Antibody substitutions against a DUF4296 domain-containing protein

The surface this binder covers is a largely helical face of a DUF4296 domain-containing protein from an unclassified Bacteroidota organism, where aliphatic and aromatic side chains lie among acidic ones. The binder is an antibody Fv. Its structures and binding outcomes all come from computational prediction, not from measurement.

Target sequence: MKDKLKYIIFSILICCLFACSQNKDNLKKKQSPYILNRDSMINILVDIHLAEAYISYMQNKTANIKSTTKATYDSLLKRHNITIEILDSNLYYYASKPKELENMYQEVIMKITQK

Starting design: VH: QVQLQESGPGLVKPSETLSLTCTVSGGSIELDVNAWGWIRQPPGKGLEWIGSIYQDGSTDYNPSLKSRVTISVDTSKNQFSLKMNSMTAADTAVYYCARRRNLRLLLTKRIFFSLVPYWGQGTLVTVSS VL: QSALTQPPSVSGAPGQRVAISCTGSSALIRGFPFKHWYQQLPRTAPKLLIYGNERDSSGVPDRFSGSQSGTSASLVITGLQPEDEADYFCQSPGRESNQVVFGTGTKVTVL

Folding the sequences together gives this model.
Amino acid sequence: MKDKLKYIIFSILICCLFACSQNKDNLKKKQSPYILNRDSMINILVDIHLAEAYISYMQNKTANIKSTTKATYDSLLKRHNITIEILDSNLYYYASKPKELENMYQEVIMKITQK
Amino acid sequence: QVQLQESGPGLVKPSETLSLTCTVSGGSIELDVNAWGWIRQPPGKGLEWIGSIYQDGSTDYNPSLKSRVTISVDTSKNQFSLKMNSMTAADTAVYYCARRRNLRLLLTKRIFFSLVPYWGQGTLVTVSS
Amino acid sequence: QSALTQPPSVSGAPGQRVAISCTGSSALIRGFPFKHWYQQLPRTAPKLLIYGNERDSSGVPDRFSGSQSGTSASLVITGLQPEDEADYFCQSPGRESNQVVFGTGTKVTVL
């Protein structure tokens, strides 16, 4: 009887500590997204366009284009040390600045043609 | 700064083919990974997207116009062109060429850049006997 | 094909607030949260005014703002000025993401 109650109380305490830790982590994860600097974003855009050209080339040459697409993007995200959520947020941020975005694309195009 | 200029006839007879050219300066069609488009506006009315072309010659057309529209590119002249067959009085409009900034990620299908940031001055095309 | 519906006209006196609605069917937009706004002054080409709910800070006055909720978007002009008299168009991708769909257009009149 008392040993069961001790386990129950211990389990509740562990769950509370785990829940509080998760809540703090979730609250920290809701902070504003990181804004990548211009040069980092240019390099990411270059890699997006190269990746999508590769996927388009492979579309008629593989039975598993969904797996190829996912693997290609996973590699891109890992190389740039970003998540898809960070990428999405930065794409929205830079898209809101149409003059700066156009200037960035001059460099994107130049870098694509050099690779 | 990218600049676009339409050229072509201002008058077309009914049933004939419209032919317009857009000359691009301050940018390169061959090197740009975006789309180049045609948009029209009947006098006193709204805007209608006609179609777009990429540097590799691939095209997207408005489904309602697709049967009579052809868009082509000449990267050596830094130009792209519109042909529209079987013109009628309903096709009288100002015709604009434009540059699109369009990005849709293949992984997520999310669209981030679906803009028409640069427009030509427009050219009036009248369809009249 | 679906259209983006706008009121044909709105009017206001100088200094007043006007709002322009833009409503589309859910079939027009798949995963793109923003509608864009263009200003067309008389006898000129349209000019990109607002991307989604952000203005081009280098060339667009603070009195212009955009917002979105669901399938609707709104352009708001506060402190209306005589030079704001123009046609305004919203724009989104179509059912396919490579398509361009414009709103029906709204004439703003300054009284």

Numbering is sequential along each chain, with no antibody scheme applied. Binder residues carry a VH or VL label, and unlabelled residues belong to the target. At the start, CDR-H3 supplies most of the interface, reaching from Glu52 and Tyr73 across Leu91 to Glu102 and Tyr105, while VL sits along the stretch from Tyr92 to Pro98. Each trial modifies the working design, meaning the best so far, and is compared with it.

Trial 1 makes VH L31V and VH R110N. Of the two, the working design and this variant, the better predicted binder is the working design, by a wide margin. VH Leu31, in CDR-H1, only grazes Ile109 and Thr113, whereas VH Arg110, in CDR-H3, forms a salt bridge with Asp88. The variant cannot be placed reliably on the target. Asparagine is shorter and uncharged, so losing the bridge is a plausible cause, though neither substitution is tested alone. Both are dropped.

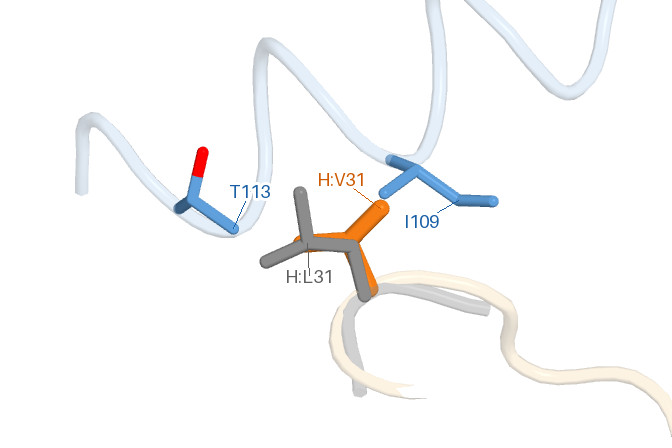
VH L31V laid onto the earlier pose near Ile109 and Thr113, with the old side chain gray, the new one orange and target residues blue. Here and below, any dashes link polar atoms that lie close in one sampled model; a bond that most other predictions lack is treated as absent in the text.

Trial 2 pairs VH F112Y with VL P33M. Swapping these in is predicted to leave the antibody a stronger binder. VH Phe112, in CDR-H3, lies against Asp88, Leu91 and Tyr92. Tyrosine keeps those contacts and adds a hydrogen bond to Asp88, its hydroxyl suiting a spot where a nonpolar patch meets a carboxylate. Neither proline nor methionine at VL position 33, in CDR-L1, holds a steady contact here, and VH Leu105 loses Ile48. The hydrogen bond is the likelier explanation, but the gain belongs to the pair, and both enter the working design.

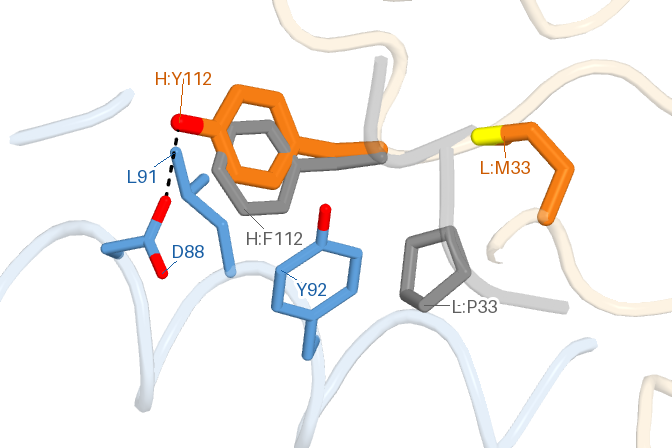
VH F112Y and VL P33M, with Asp88, Leu91 and Tyr92.

Trial 3 makes a single substitution in CDR-H3. For VH L105F, predicted binding is much lower. VH Leu105 rests on Leu91, and phenylalanine reaches Leu45, Ile48 and His49 as well. However, the pose shifts: VH Arg101 loses Tyr105, VH Leu103 loses Leu91, and VH Leu107 loses Thr69. The ring seems to gain its contacts by displacing the rest of the loop, so leucine stays.

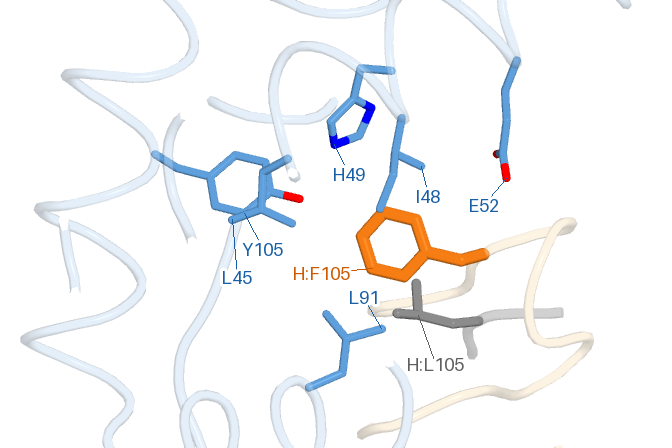
VH L105F, with the old binder laid onto the new pose, among Leu45, Ile48, His49, Glu52, Leu91 and Tyr105.

Trial 4 combines VH L105K and VH Y112H. Benchmarked against the working design, the variant ranks far lower for predicted binding. The original leucine and tyrosine both touch Leu91, and the tyrosine also meets Tyr92 and bonds to Asp88. The variant has no dependable pose. Lysine would bring charge to a nonpolar spot, and histidine offers a smaller, more polar ring with less reach. Either could be responsible, and neither is kept.

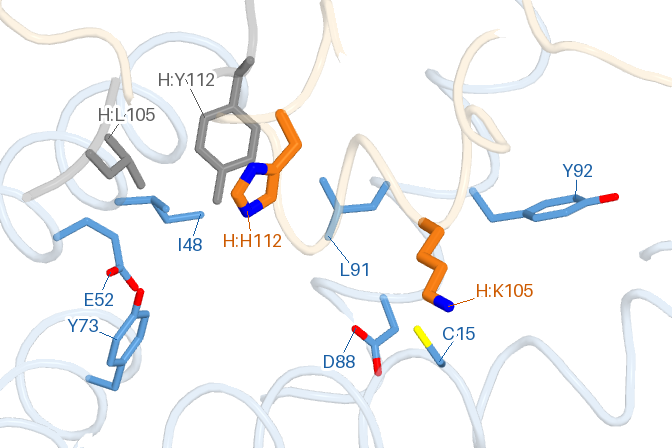
VH Y112H and VH L105K, with Ile48, Glu52, Tyr73, Asp88, Leu91 and Tyr92.

Trial 5 makes VH L105W and VH T108L. On this prediction, the pair would make binding much weaker. VH Leu105 contacts Leu91 and VH Thr108, further along CDR-H3, contacts Ile84, but the variant's placement is too uncertain to assign new contacts. Tryptophan may crowd the site as phenylalanine appears to, which would mean that hydrophobicity alone is not enough. The effect of VH Leu108 cannot be separated, and both are discarded.

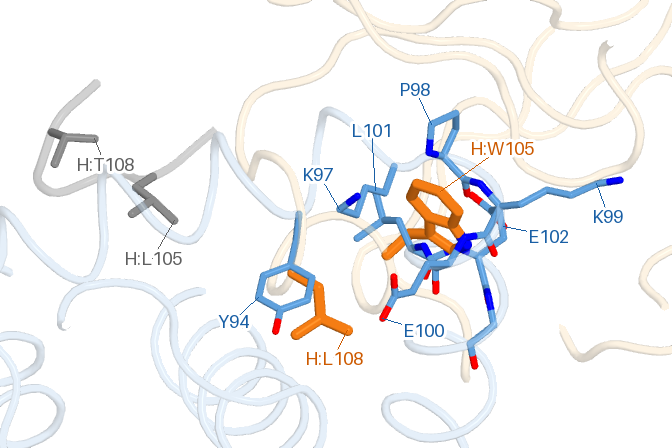
VH L105W and VH T108L laid onto the earlier pose, with target residues including Tyr94, Pro98, Leu101 and Glu102.

Trial 6 makes VH P117V in CDR-H3 and VL D56G in CDR-L2. Between the working design and this variant, the prediction favors the working design. VH Pro117 sits against Glu102, which valine only brushes, and VL Asp56 touches Lys99, a contact glycine gives up. Elsewhere, VH Asp56 gains a hydrogen bond to Ser56, VL Tyr51 reaches Lys99, and VL Phe34 trades Tyr92 for Ser96, while VH Tyr118 and VL Leu48 lose Glu102 and Pro98. Both substitutions relax backbone constraints and may loosen this edge of the interface. Neither is retained.

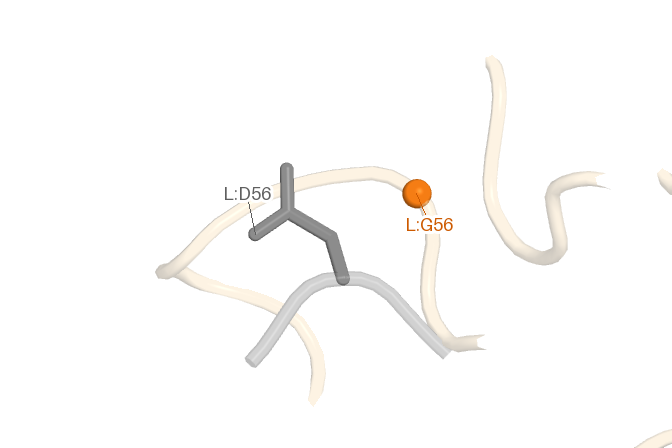
VL D56G, with the old binder laid onto the new pose and no target residue close enough to draw.

Trial 7 changes CDR-H2 with VH D56T and VH S58R. With these swapped in, the antibody is expected to be a stronger binder. Neither original residue has a steady contact. Threonine now rests on Ala53, and arginine forms a salt bridge with Glu52. Removing a negative charge and adding a long, positive side chain plausibly suits this acidic spot, though their shares are unknown. VL Phe34 also gains Ser96. The improvement comes despite VH Pro117 and VH Tyr118 slipping from Glu102 and VL Leu48 from Pro98, so those contacts look dispensable and may not explain trial 6. Both substitutions are carried forward.

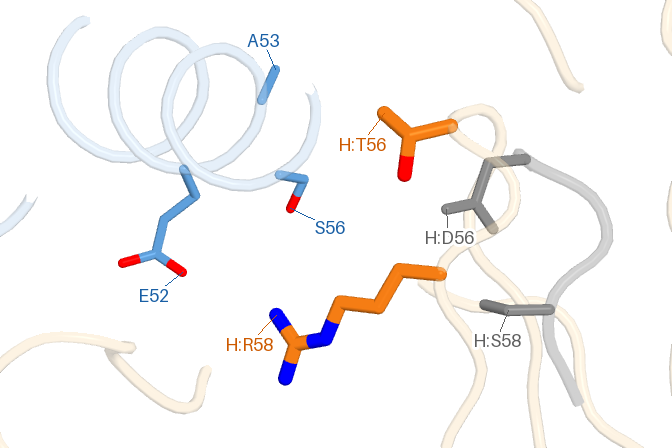
VH D56T and VH S58R, with Glu52, Ala53 and Ser56.

Trial 8 makes VH V33M and VH L115Y. For this pair, predicted binding is lower. VH Val33, in CDR-H1, fits against His49, Tyr105 and Ile112, and the longer methionine loses Tyr105. In CDR-H3, VH Leu115 has no steady partner, whereas tyrosine meets Pro98, Leu101 and Glu102 and hydrogen-bonds to the last. VH Pro117 regains Glu102 and VL Phe34 gains Ala95, but VH Thr56 leaves Ala53. The additions may fail to offset a poorer fit around VH position 33. Both are dropped, leaving VH Tyr115 untested alone.

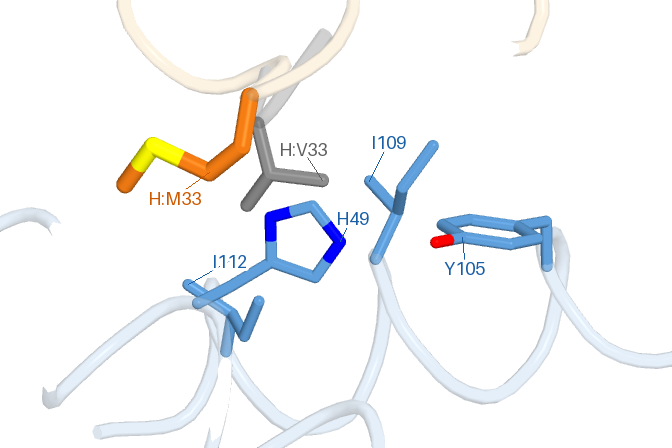
VH V33M, with His49, Tyr105, Ile109 and Ile112.

Trial 9 makes VH T108F and VH P117I. Set against the working design, this variant ranks far lower for modelled binding. VH Thr108 lies against Ile84, while VH Pro117 by now only skims Glu102. No trustworthy pose emerges for the variant. A large ring may not fit where threonine sits, or replacing proline may alter the shape of CDR-H3, and the trial cannot distinguish these. The working design is unchanged.

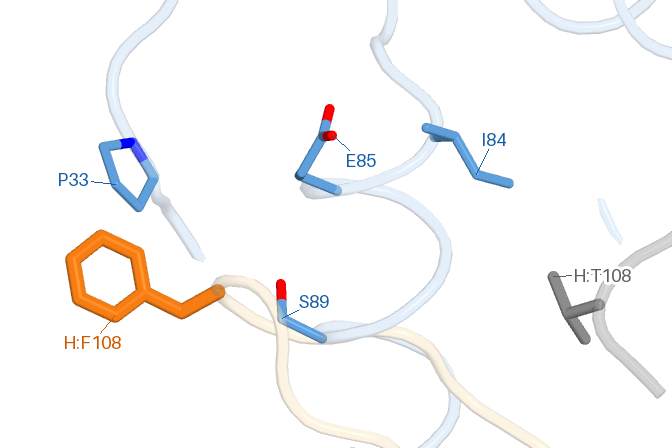
VH T108F laid onto the earlier pose, with Pro33, Ile84, Glu85 and Ser89.

Trial 10 introduces VH L105D and VH T108E. By this prediction, they would make binding much weaker. The original residues contact Leu91 and Ile84, and the variant again has no reliable placement. Carboxylates are costly to bury against aliphatic side chains and could also be repelled by nearby Asp88. Neither is kept.

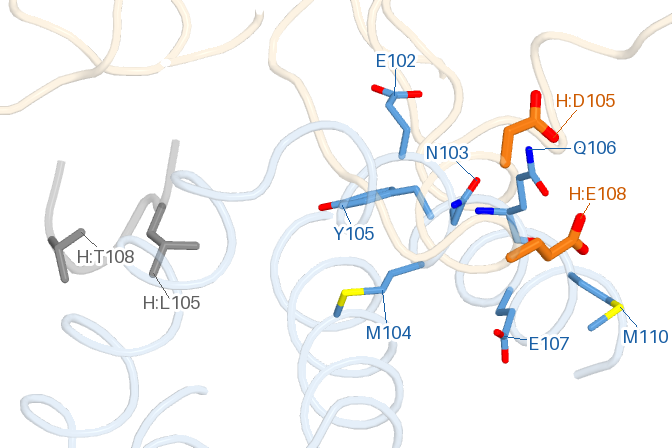
VH L105D and VH T108E laid onto the earlier pose, with target residues including Glu102, Tyr105, Gln106 and Met110.

Trial 11 makes VH I111V and VL E54D. Of the working design and this variant, the better predicted binder is the working design. At VH position 111, in CDR-H3, both residues merely graze Tyr92. VL Glu54, in CDR-L2, lies along Lys97 and hydrogen-bonds to the backbone of Lys99. Aspartate keeps the charge but loses the bond, making only glancing contact with Ser96, Lys97 and Pro98. VH Leu107 gains Ile84 and VL Phe34 gains Ala95, while VH Thr56 loses Ala53. The shorter reach of aspartate is a likely but unisolated cause, and both substitutions are dropped.

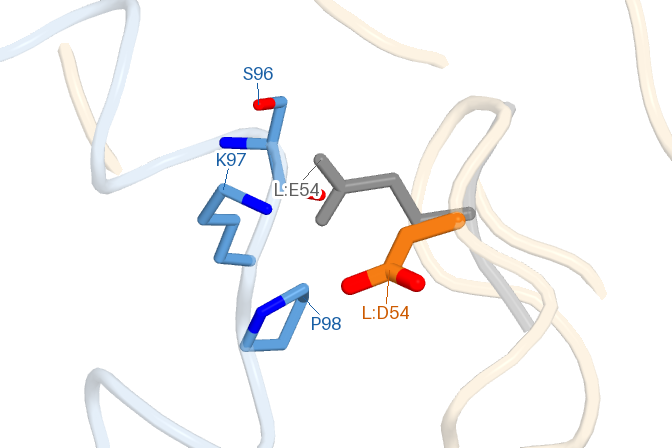
VL E54D, with the old binder laid onto the new pose, beside Ser96, Lys97 and Pro98.

Trial 12 makes VH V33F alone. Swapping it in is predicted to leave the antibody a weaker binder. Phenylalanine keeps valine's contacts with His49 and Ile112 and adds Ala53, and VH Leu107 picks up Ile84. Like methionine, however, it loses Tyr105. Both larger residues thus give up the same contact, suggesting that compact valine fits this site better, and it stays.

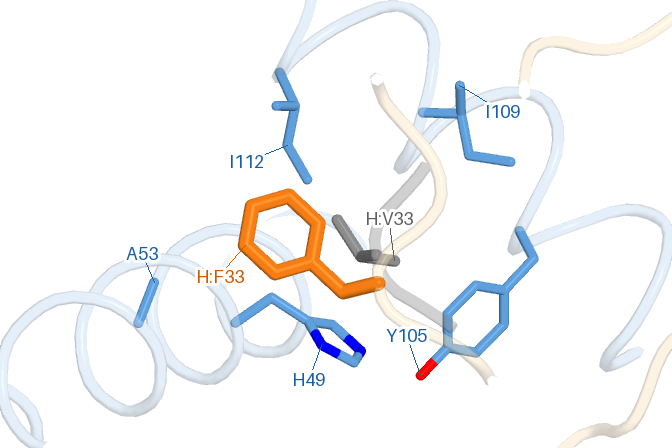
VH V33F, with His49, Ala53, Tyr105, Ile109 and Ile112.

Trial 13 makes another single substitution. For VH F113L, computed binding is lower. VH Phe113, in CDR-H3, spans Ala95, Leu101 and Tyr105, whereas leucine retains only a faint touch on Leu101. VH Thr56 also loses Ala53. VH Leu105 gains Ile48 and Leu87, and the VH Leu106 backbone bonds to Tyr73, but these apparently cannot replace the broad ring on its nonpolar patch. Phenylalanine is retained.

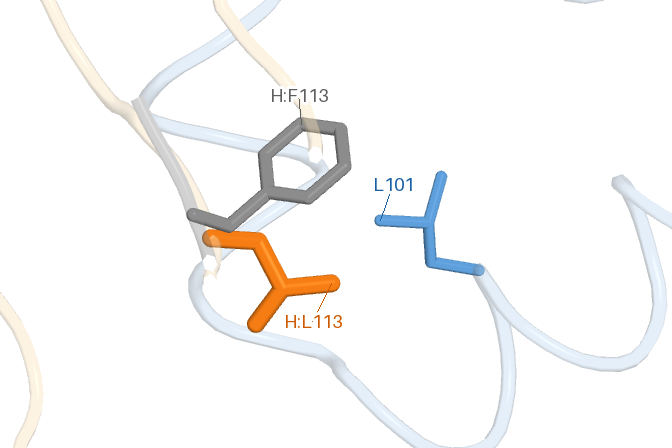
VH F113L, with the old binder laid onto the new pose, near Leu101.

Trial 14 combines VH F113L with VL F32G. Benchmarked against the working design, this variant ranks lower for predicted binding. Leucine again loses Tyr105 and only brushes Ala95 and Leu101, with the same gains at VH Leu105 and VH Leu106. In CDR-L1, VL Phe32 rests against Tyr92, which glycine scarcely reaches. Because VH F113L lowers predicted binding by itself, the cost of removing the VL ring remains uncertain. Neither is adopted.

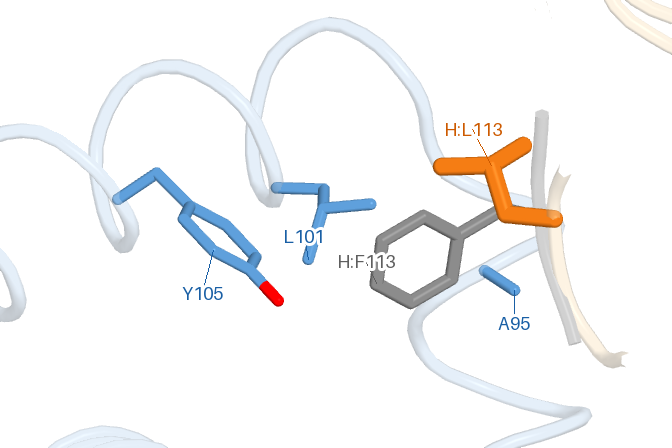
VH F113L, with Ala95, Leu101 and Tyr105.

Trial 15 makes VH R101F in CDR-H3. On this prediction, it would make binding stronger. VH Arg101 lies against Glu102 and Tyr105 and forms a salt bridge with the glutamate. Phenylalanine gives up the bridge, keeps contact with both residues and adds Leu101. Covering this partly nonpolar patch appears to be worth more than the ion pair, whose benefit is offset by the cost of stripping water from its charges. The substitution is kept.

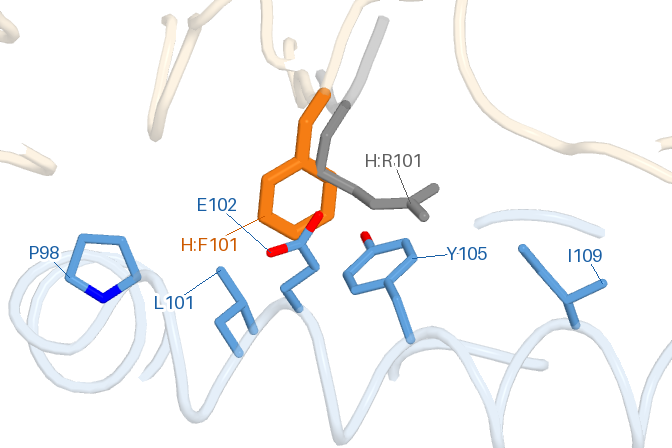
VH R101F, with Pro98, Leu101, Glu102, Tyr105 and Ile109.

The best design overall carries VH D56T, VH S58R, VH R101F, VH F112Y and VL P33M. It is predicted to bind far better than the starting design, with a confidently modelled interface in which VL Met33 now also touches Tyr92.

Final design: VH: QVQLQESGPGLVKPSETLSLTCTVSGGSIELDVNAWGWIRQPPGKGLEWIGSIYQTGRTDYNPSLKSRVTISVDTSKNQFSLKMNSMTAADTAVYYCARRFNLRLLLTKRIYFSLVPYWGQGTLVTVSS VL: QSALTQPPSVSGAPGQRVAISCTGSSALIRGFMFKHWYQQLPRTAPKLLIYGNERDSSGVPDRFSGSQSGTSASLVITGLQPEDEADYFCQSPGRESNQVVFGTGTKVTVL

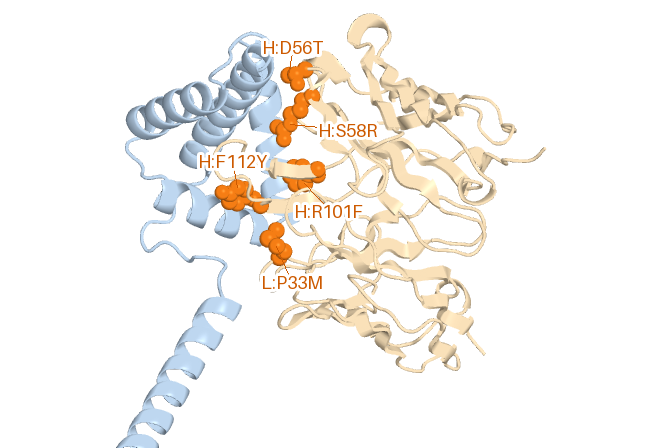
The whole final complex, with the target pale blue, the binder pale orange and side chains that differ from the start as orange spheres.

The predictions favor a binder whose CDR-H3 covers the target's nonpolar patches with closely fitted side chains. Around Leu101 and Tyr105, they favor phenylalanine at both VH positions 101 and 113, each supported by a single substitution. Beside Leu91 they favor leucine at VH position 105, and between His49 and Tyr105, a compact valine at VH position 33.

The polar preferences rest on paired substitutions and are less certain. Asp88 appears suited to arginine at VH position 110 and tyrosine at VH position 112, and Glu52 and Ala53 to arginine at VH position 58 and threonine at VH position 56. Glutamate at VL position 54 has the length to reach the Lys99 backbone.

The predictions disfavor extra bulk at VH positions 33 and 105 and a smaller side chain at VH position 113. Variants with charge at VH position 105, or with VH Thr108 or VH Pro117 replaced, also fare poorly, though always alongside another substitution. Added contacts are no guarantee of stronger predicted binding on this surface, particularly when they pull neighboring residues off the target.